Target: glutathione S-transferase from Brassicaceae (the sequence may be one domain of it): MKQCFAAVDAVVGAKDDEGKMAAAGKLMECLAILEETFQKSSKGLVFFGGETIGYLDIACSALLGPISVIEAFSGVKFLREETTPGLIKWAERFRAHEAVKPYMPSVEEVVAFAKQKFNVQ
Starting nanobody (each chain is numbered sequentially): QVQLQESGGGLVQAGGSLRLSCAASGNISSIIAVGWYRQAPGKEREFVAGINAWYRVPADSVKGRFTISRDNAKNTVYLQMNSLKPEDTAVYYCAALDKDDMVNYWGQGTQVTVSS

This is the structural model for those sequences.
Amino acid sequence: MKQCFAAVDAVVGAKDDEGKMAAAGKLMECLAILEETFQKSSKGLVFFGGETIGYLDIACSALLGPISVIEAFSGVKFLREETTPGLIKWAERFRAHEAVKPYMPSVEEVVAFAKQKFNVQ
Amino acid sequence: QVQLQESGGGLVQAGGSLRLSCAASGNISSIIAVGWYRQAPGKEREFVAGINAWYRVPADSVKGRFTISRDNAKNTVYLQMNSLKPEDTAVYYCAALDKDDMVNYWGQGTQVTVSS
């Protein structure tokens, strides 16, 4: 999990296309490892802790915002059916859970703001 | 490396309210999530509510009654507990998750006792 946070930071901070591609590769690798962790920890249930949201779900959900923003701006998908099918389903169920309250603007709102700012410039 | 100080516990009648505080100090820049947990006598510790930069989540058992929030200027996370019931009686702990080592730093706990 800590490697995924580092890889996200590396994608954001990369200065050229080679650096971005290398960081993107590392993000995909750590997400595949996180997918394996989800499969083992969830034991076929909905959340990392099983049937209910726990601290692992809160910790891992801290990645969902940044990854979604990177996907929107880059056009590259990091959460993919072929490599992270469990994490995709988990993210959908976590965000849809009635107890979960978003604290920040949606990815769509962040992207829309960024596009408007560029047009004003 | 991270120190957490809980406050706000005490004795309250059923139906009453309390607000718990978890003040963080030390090297807090890598903290990605804060959670409240509770442990009643003879029971295992259970998740109560969690907050990170993107989401805040009460557990199903306290949804609608407990609200987690934060004040970044004070480096403090709050648990507002309303409509308290005797079954909410427990020691309440806060924990902060550090992304660099993926270890929780725990507070010492604060007792909440709800009388009928």
The structures and binding outcomes described here are all computed predictions; none has been measured in a laboratory.

## Trial 1: N104->R

Q: N104, in the binder's CDR3, only grazes the target's Y55. The variant replaces this short polar side chain with a long, positively charged one. Is it superior to the starting design?

A: Yes, it is superior by the score, and it becomes the reference. R104 now rests against the target's Y55. The likely reason is reach: arginine is longer than asparagine, and its flat charged end can stack on an aromatic ring.

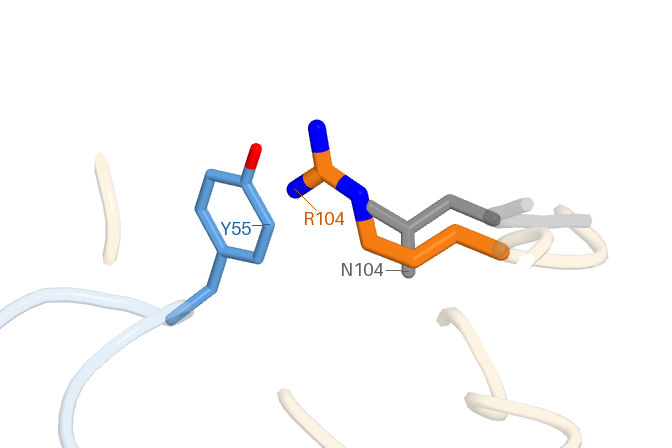
Close-up of N104->R, with the old side chain in gray, the new one in orange and the target's Y55 in blue. Dashes in these pictures mark polar contacts in a single prediction; the discussion ignores those that don't recur across predictions.

## Trial 2: R56->Q + K99->F

Q: In CDR2, R56 pairs backbone to backbone with the target's K101 and lies against K101 and Y103. In CDR3, K99 touches F5 and forms a salt bridge with D9. The variant makes both residues uncharged. How does it compare with the reference?

A: It comes out far ahead in the prediction and is the new reference. F99 gives up the salt bridge but lies against K2, F5, A6 and K117, while Q56 has only a marginal contact with A99. The whole binder also shifts: I31 pairs backbone to backbone with F118, V34 reaches F118 and I32 reaches K117, while W54 loses its backbone pairing with Y103. An aromatic ring probably suits F5 and A6 better than a charged amine does, but this trial alone cannot divide the gain between the two changes.

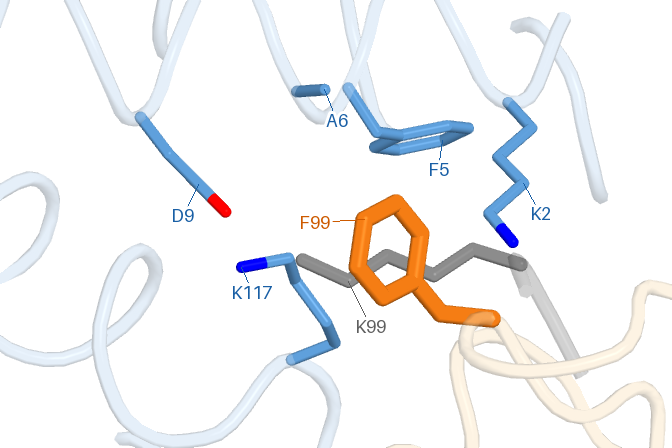
Close-up of K99->F, with the target's K2, F5, A6, D9 and K117 drawn.

## Trial 3: P58->S + R104->Y

Q: P58, in CDR2, sits against the target's A99, and R104 lies on the target's Y55. The variant puts a small polar residue at 58 and an aromatic one at 104. Does the modelled interaction get stronger or weaker?

A: It gets much weaker, so the reference stands. The model settles on no reliable placement for S58 or Y104, so there are no new contacts to read. Serine may be a poorer match than proline for the apolar A99, but the two changes came together and neither can be blamed alone.

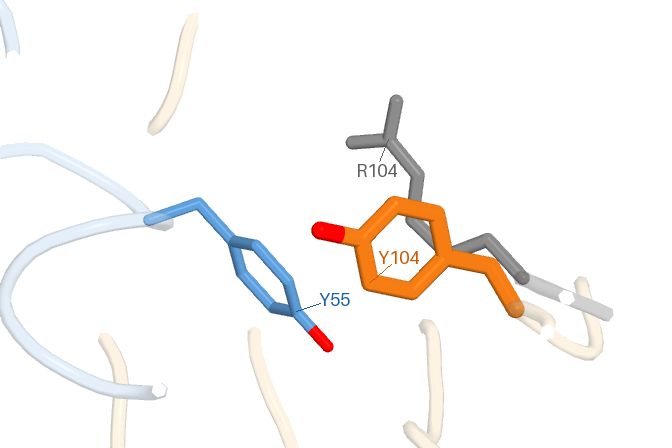
Close-up of R104->Y, with the target's Y55 drawn.

## Trial 4: F99->K

Q: F99 touches the target's K2, F5, A6 and K117. This single change restores the lysine of the starting design while keeping Q56 and R104. What happens?

A: The variant is far inferior by the score, and the reference is kept. K99 regains its salt bridge with D9 and still touches F5, but it loses K2, A6 and K117. W54 pairs with the backbone of Y103 again, and the contacts of I31 and V34 with F118 disappear. With Q56 in place, then, phenylalanine is strongly favored over lysine at 99. One salt bridge probably does not repay the lost apolar contact.

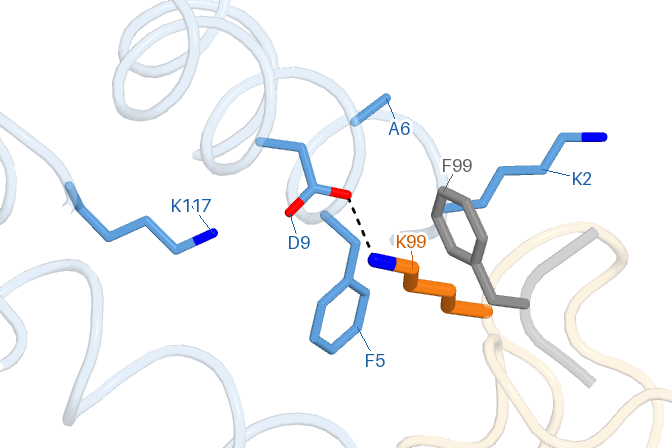
Close-up of F99->K, with the target's K2, F5, A6, D9 and K117 drawn.

## Trial 5: I32->W

Q: I32, in CDR1, lies against the target's F5 and K117. Would a much larger aromatic side chain do better here?

A: No, the variant comes out far behind in the prediction, and the reference is unchanged. W32 keeps F5 and adds M1 and A59, but loses K117. Elsewhere, A53 and W54 lose V120, and R70 loses its H-bond to the backbone of F118. The bulk of tryptophan is probably accommodated only at the expense of these neighboring contacts.

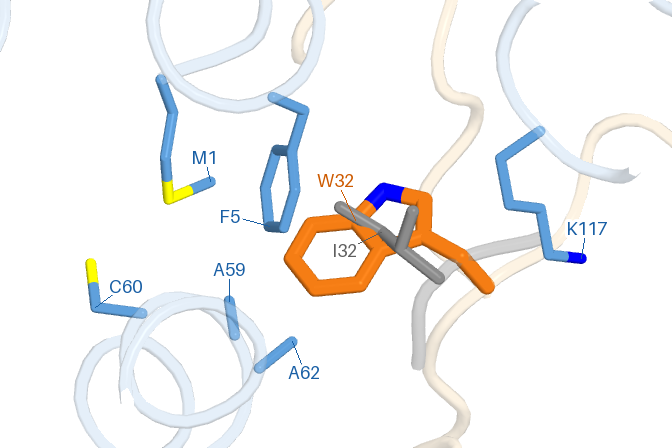
Close-up of I32->W, with the target's M1, F5, A59, C60, A62 and K117 drawn.

## Trial 6: Y55->W

Q: The binder's own Y55, in CDR2, touches the target's S61, F94 and V100. The variant swaps one aromatic residue for a larger one. Is that an even trade?

A: Not in the prediction, where the modelled interaction gets much weaker and the reference holds. No dependable position emerges for W55, so its contacts are unknown. Tryptophan's extra size may be hard to fit here, though the contacts cannot confirm it.

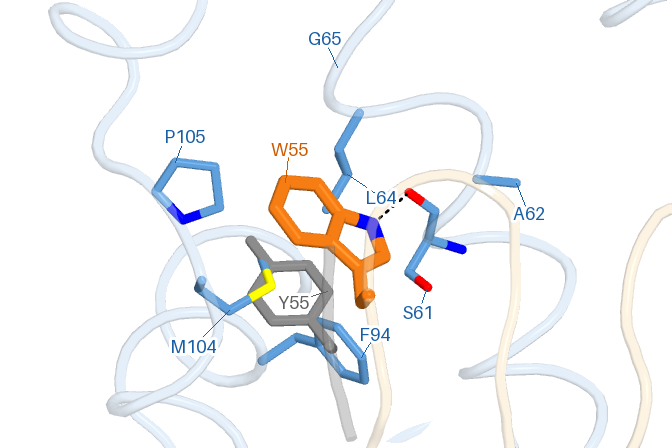
Close-up of the binder's Y55->W, with the target's S61, A62, L64, G65, F94, M104 and P105 drawn.

## Trial 7: W54->I

Q: W54, in CDR2, makes a side-chain H-bond to the backbone of the target's A62 and touches A62, P66, Y103, P105, E109, F113 and V120. Can a smaller, purely aliphatic residue stand in for it?

A: The variant is far inferior by the score, so the reference remains. The model gives no trustworthy placement for I54. Isoleucine is smaller and has no side-chain group that can H-bond, so it probably cannot replace either the broad contact or the bond to A62.

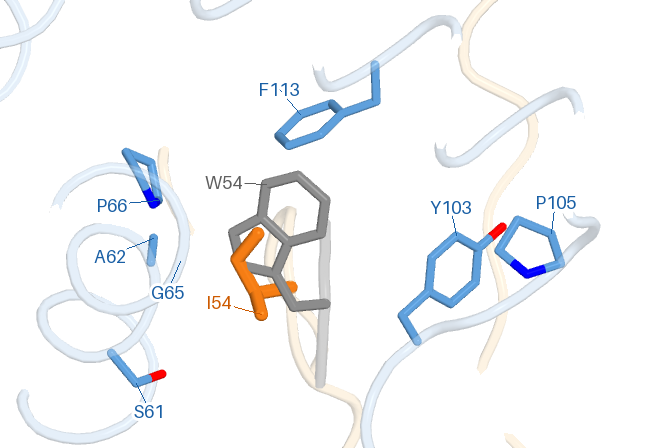
Close-up of W54->I, with the target's S61, A62, G65, P66, Y103, P105 and F113 drawn.

## Trial 8: G50->T + V57->I

Q: Both residues are in CDR2. G50 comes just within reach of the target's I58, and V57 lies against I53, I58 and V100. The variant enlarges both. How does it fare?

A: It falls far behind the reference, which is retained. Neither T50 nor I57 is placed with confidence. Added bulk at a close-fitting surface is a plausible cause, but the trial does not show which change matters more.

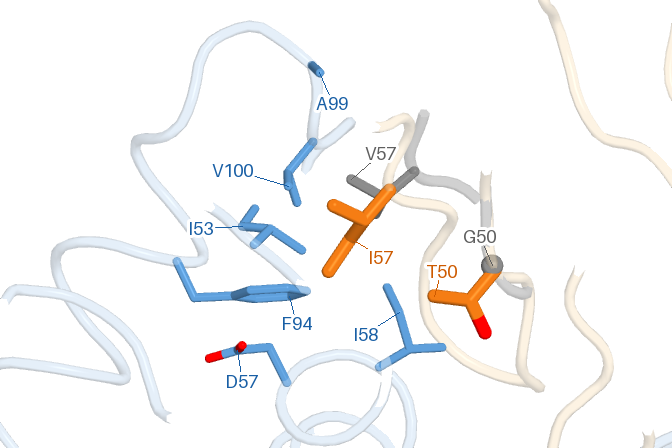
Close-up of V57->I + G50->T laid onto the earlier design's pose, with the target's I53, D57, I58, F94, A99 and V100 drawn.

## Trial 9: V57->K

Q: V57 is tested again, now alone, with a long charged side chain facing the target's I53, I58 and V100. Does the predicted binding hold up?

A: It does not: the modelled interaction gets much weaker, and the reference stays. K57 has no settled position in the model. A positive charge is probably a poor match for three aliphatic side chains.

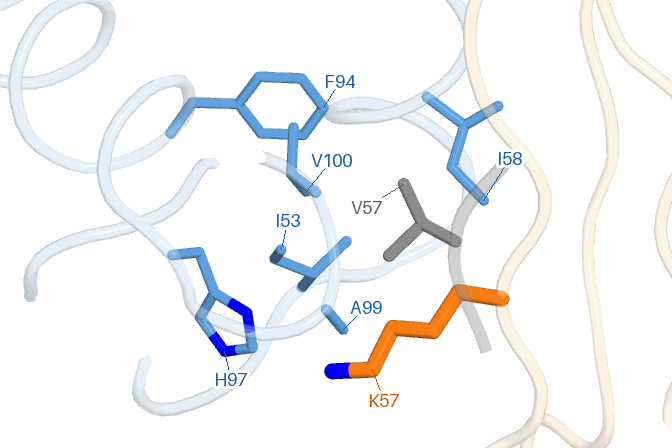
Close-up of V57->K, with the target's I53, I58, F94, H97, A99 and V100 drawn.

## Trial 10: S29->F + W54->F

Q: S29, in CDR1, touches the target's Q116. W54 has its H-bond to the backbone of A62 and its wide set of contacts from P66 to V120. The variant puts phenylalanine at both positions. Is an aromatic ring at 54 enough?

A: This variant is also far inferior by the score, and the reference carries on. The model is unsure where either new ring goes. Phenylalanine keeps aromaticity at 54 but is smaller than tryptophan and cannot make the side-chain H-bond. That may explain part of the loss, although S29->F could contribute too.

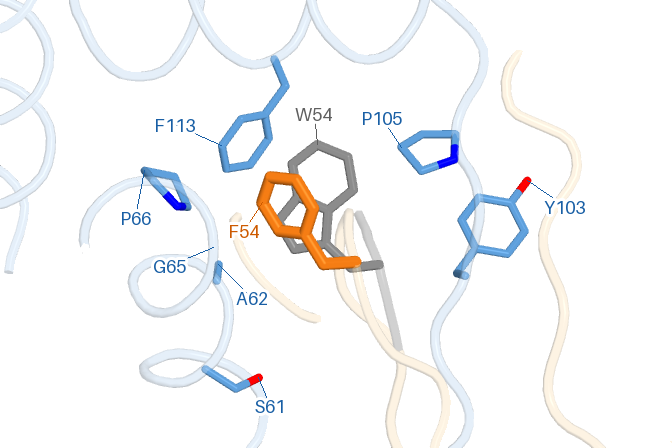
Close-up of W54->F, with the target's S61, A62, G65, P66, Y103, P105 and F113 drawn.

## Trial 11: A33->V + F99->K

Q: A33, in CDR1, sits at the edge of contact with the target's I58, A59 and F118, while F99 covers K2, F5, A6 and K117. The variant enlarges the first and puts a charge at the second. Where does it land?

A: Far behind in the prediction, with the reference untouched. V33 now rests on A59, and K99 forms a salt bridge with D9 but loses all four of F99's contacts. I31 and V34 lose F118 as well. F99->K is costly alone, so it probably accounts for much of this result; the effect of A33->V stays unclear.

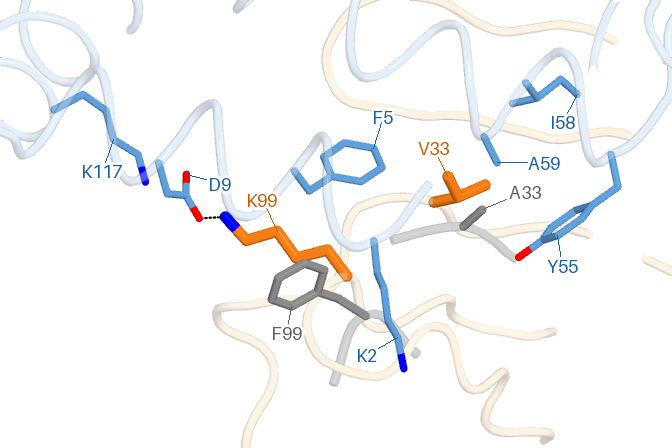
Close-up of F99->K + A33->V, with the target's K2, F5, D9, Y55, I58, A59 and K117 drawn.

## Trial 12: Y55->R + F99->L

Q: The binder's Y55 touches the target's S61, F94 and V100, and F99 touches K2, F5, A6 and K117. The variant replaces both aromatic rings, one with a charged chain and one with an aliphatic one. What does the prediction say?

A: The modelled interaction gets much weaker, and the reference is still the one to beat. Neither R55 nor L99 has a clear placement. Losing two aromatic side chains at once is a likely cause, but their separate shares cannot be told.

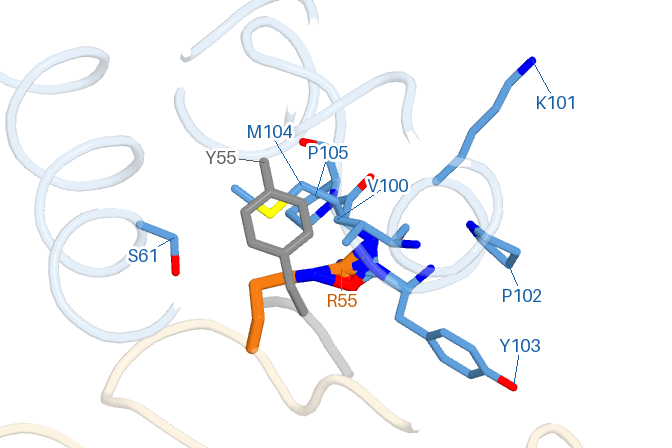
Close-up of the binder's Y55->R, with the target's S61, V100, K101, P102, Y103, M104 and P105 drawn.

## Trial 13: S30->N + A33->V

Q: Both changes are in CDR1. S30 has no lasting contact with the target, and A33 lightly meets I58, A59 and F118. Can such modest changes matter?

A: They can: the variant is far inferior by the score, and the reference is kept. The model places neither N30 nor V33 reliably. The contacts do not explain the size of the drop, nor which change causes it.

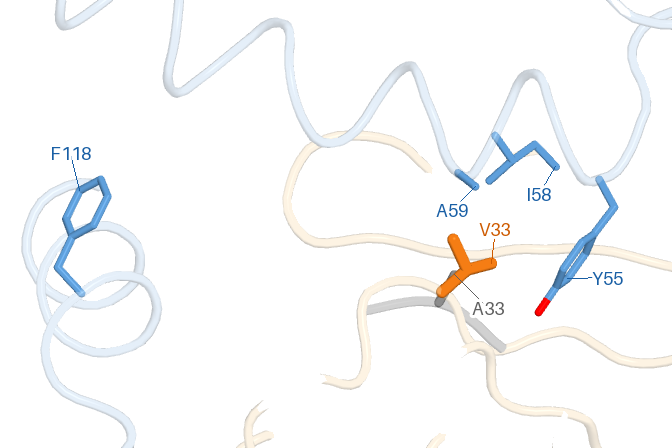
Close-up of A33->V, with the target's Y55, I58, A59 and F118 drawn.

## Trial 14: I32->Q + V34->I

Q: In CDR1, I32 lies against the target's F5 and K117, and V34 against F118. The variant makes the first polar and the second slightly larger. Better or worse?

A: Much worse in the prediction, so the reference does not move. Q32 and I34 both lack a confident position. Glutamine's polar end may be a poor partner for F5, but V34->I is not separated from it.

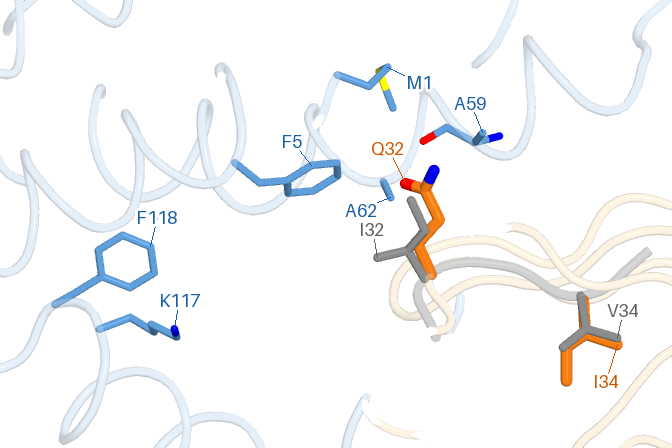
Close-up of I32->Q + V34->I, with the target's M1, F5, A59, A62, K117 and F118 drawn.

## Trial 15: R104->D

Q: R104 lies on the target's Y55. This single change reverses its charge and shortens it. Does the gain at this position survive?

A: The variant is roughly level with the reference, which is kept. D104 forms an H-bond to the target's Y55 in place of the stacking contact. A33 gains A59, while K63 loses its salt bridge with E98. Tyrosine offers both a ring and a hydroxyl, which may be why two such different side chains score alike.

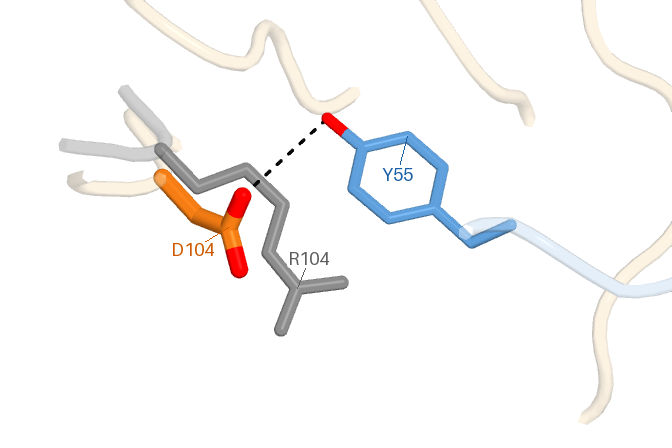
Close-up of R104->D, with the target's Y55 drawn.

## Trial 16: V57->A

Q: V57 touches the target's I53, I58 and V100. Here it is trimmed to a smaller apolar residue. Is staying apolar sufficient?

A: No, the variant comes out far behind, and the reference stands. A57 keeps only V100. The binder also shifts: W54 pairs with the backbone of Y103 again, and I31 and V34 lose F118. Alanine is probably too small to fill the space valine occupies.

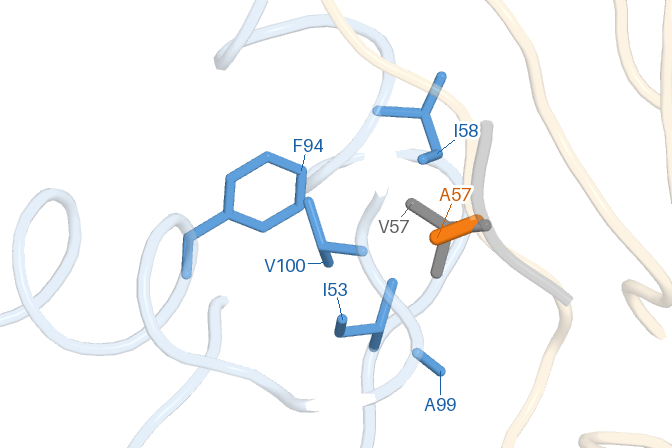
Close-up of V57->A, with the target's I53, I58, F94, A99 and V100 drawn.

## Trial 17: A53->E + R104->K

Q: A53, in CDR2, touches the target's F113 and V120, and R104 lies on the target's Y55. The variant puts an acid at 53 and exchanges one positive charge for another at 104. How does it rank?

A: It is far inferior by the score. Neither E53 nor K104 is placed with confidence. A negative charge probably sits badly against F113 and V120, though the change at 104 may also play a part.

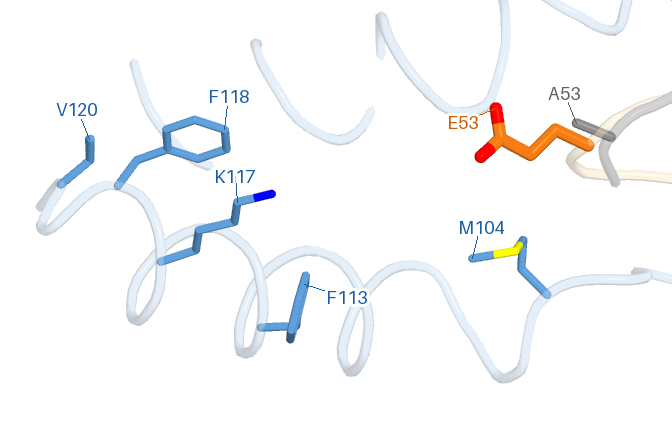
Close-up of A53->E, with the target's M104, F113, K117, F118 and V120 drawn.

## The best design and what the target wants

The overall best is the variant from trial 2, which carries N104->R, R56->Q and K99->F and is predicted to be far superior to the starting design.
Final sequence: QVQLQESGGGLVQAGGSLRLSCAASGNISSIIAVGWYRQAPGKEREFVAGINAWYQVPADSVKGRFTISRDNAKNTVYLQMNSLKPEDTAVYYCAALDFDDMVRYWGQGTQVTVSS

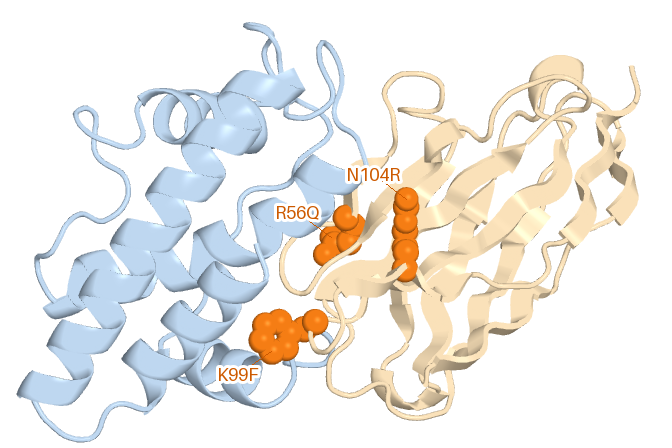
The whole final complex, with the target in pale blue, the binder in pale orange and the side chains that differ from the start as orange spheres.

The predictions favor a binder that meets this target mainly with well-fitted apolar and aromatic side chains. Position 99 wants phenylalanine, facing K2, F5, A6 and K117; going back to lysine is costly even though it restores a salt bridge with D9. Leucine there was tried only alongside another change, so it remains open.

In CDR2, position 54 wants tryptophan, whose size and H-bond to the backbone of A62 isoleucine cannot match; phenylalanine also failed to match it, though in a paired change. Position 55 wants tyrosine, against S61, F94 and V100, and tryptophan is no substitute. Position 57 wants valine, against I53, I58 and V100: alanine and lysine each lose heavily alone, and isoleucine loses when paired with G50->T.

In CDR1, position 32 favors isoleucine over tryptophan, beside F5 and K117. Position 104 is more tolerant, since arginine and aspartate score about equally against the target's Y55.

What to avoid, then, is charge facing the aliphatic patch at I53, I58 and V100, and extra bulk where the fit is already close. Caution is also wise at positions 33, 34, 53 and 58, where every variant tried did much worse, but always with a second change present.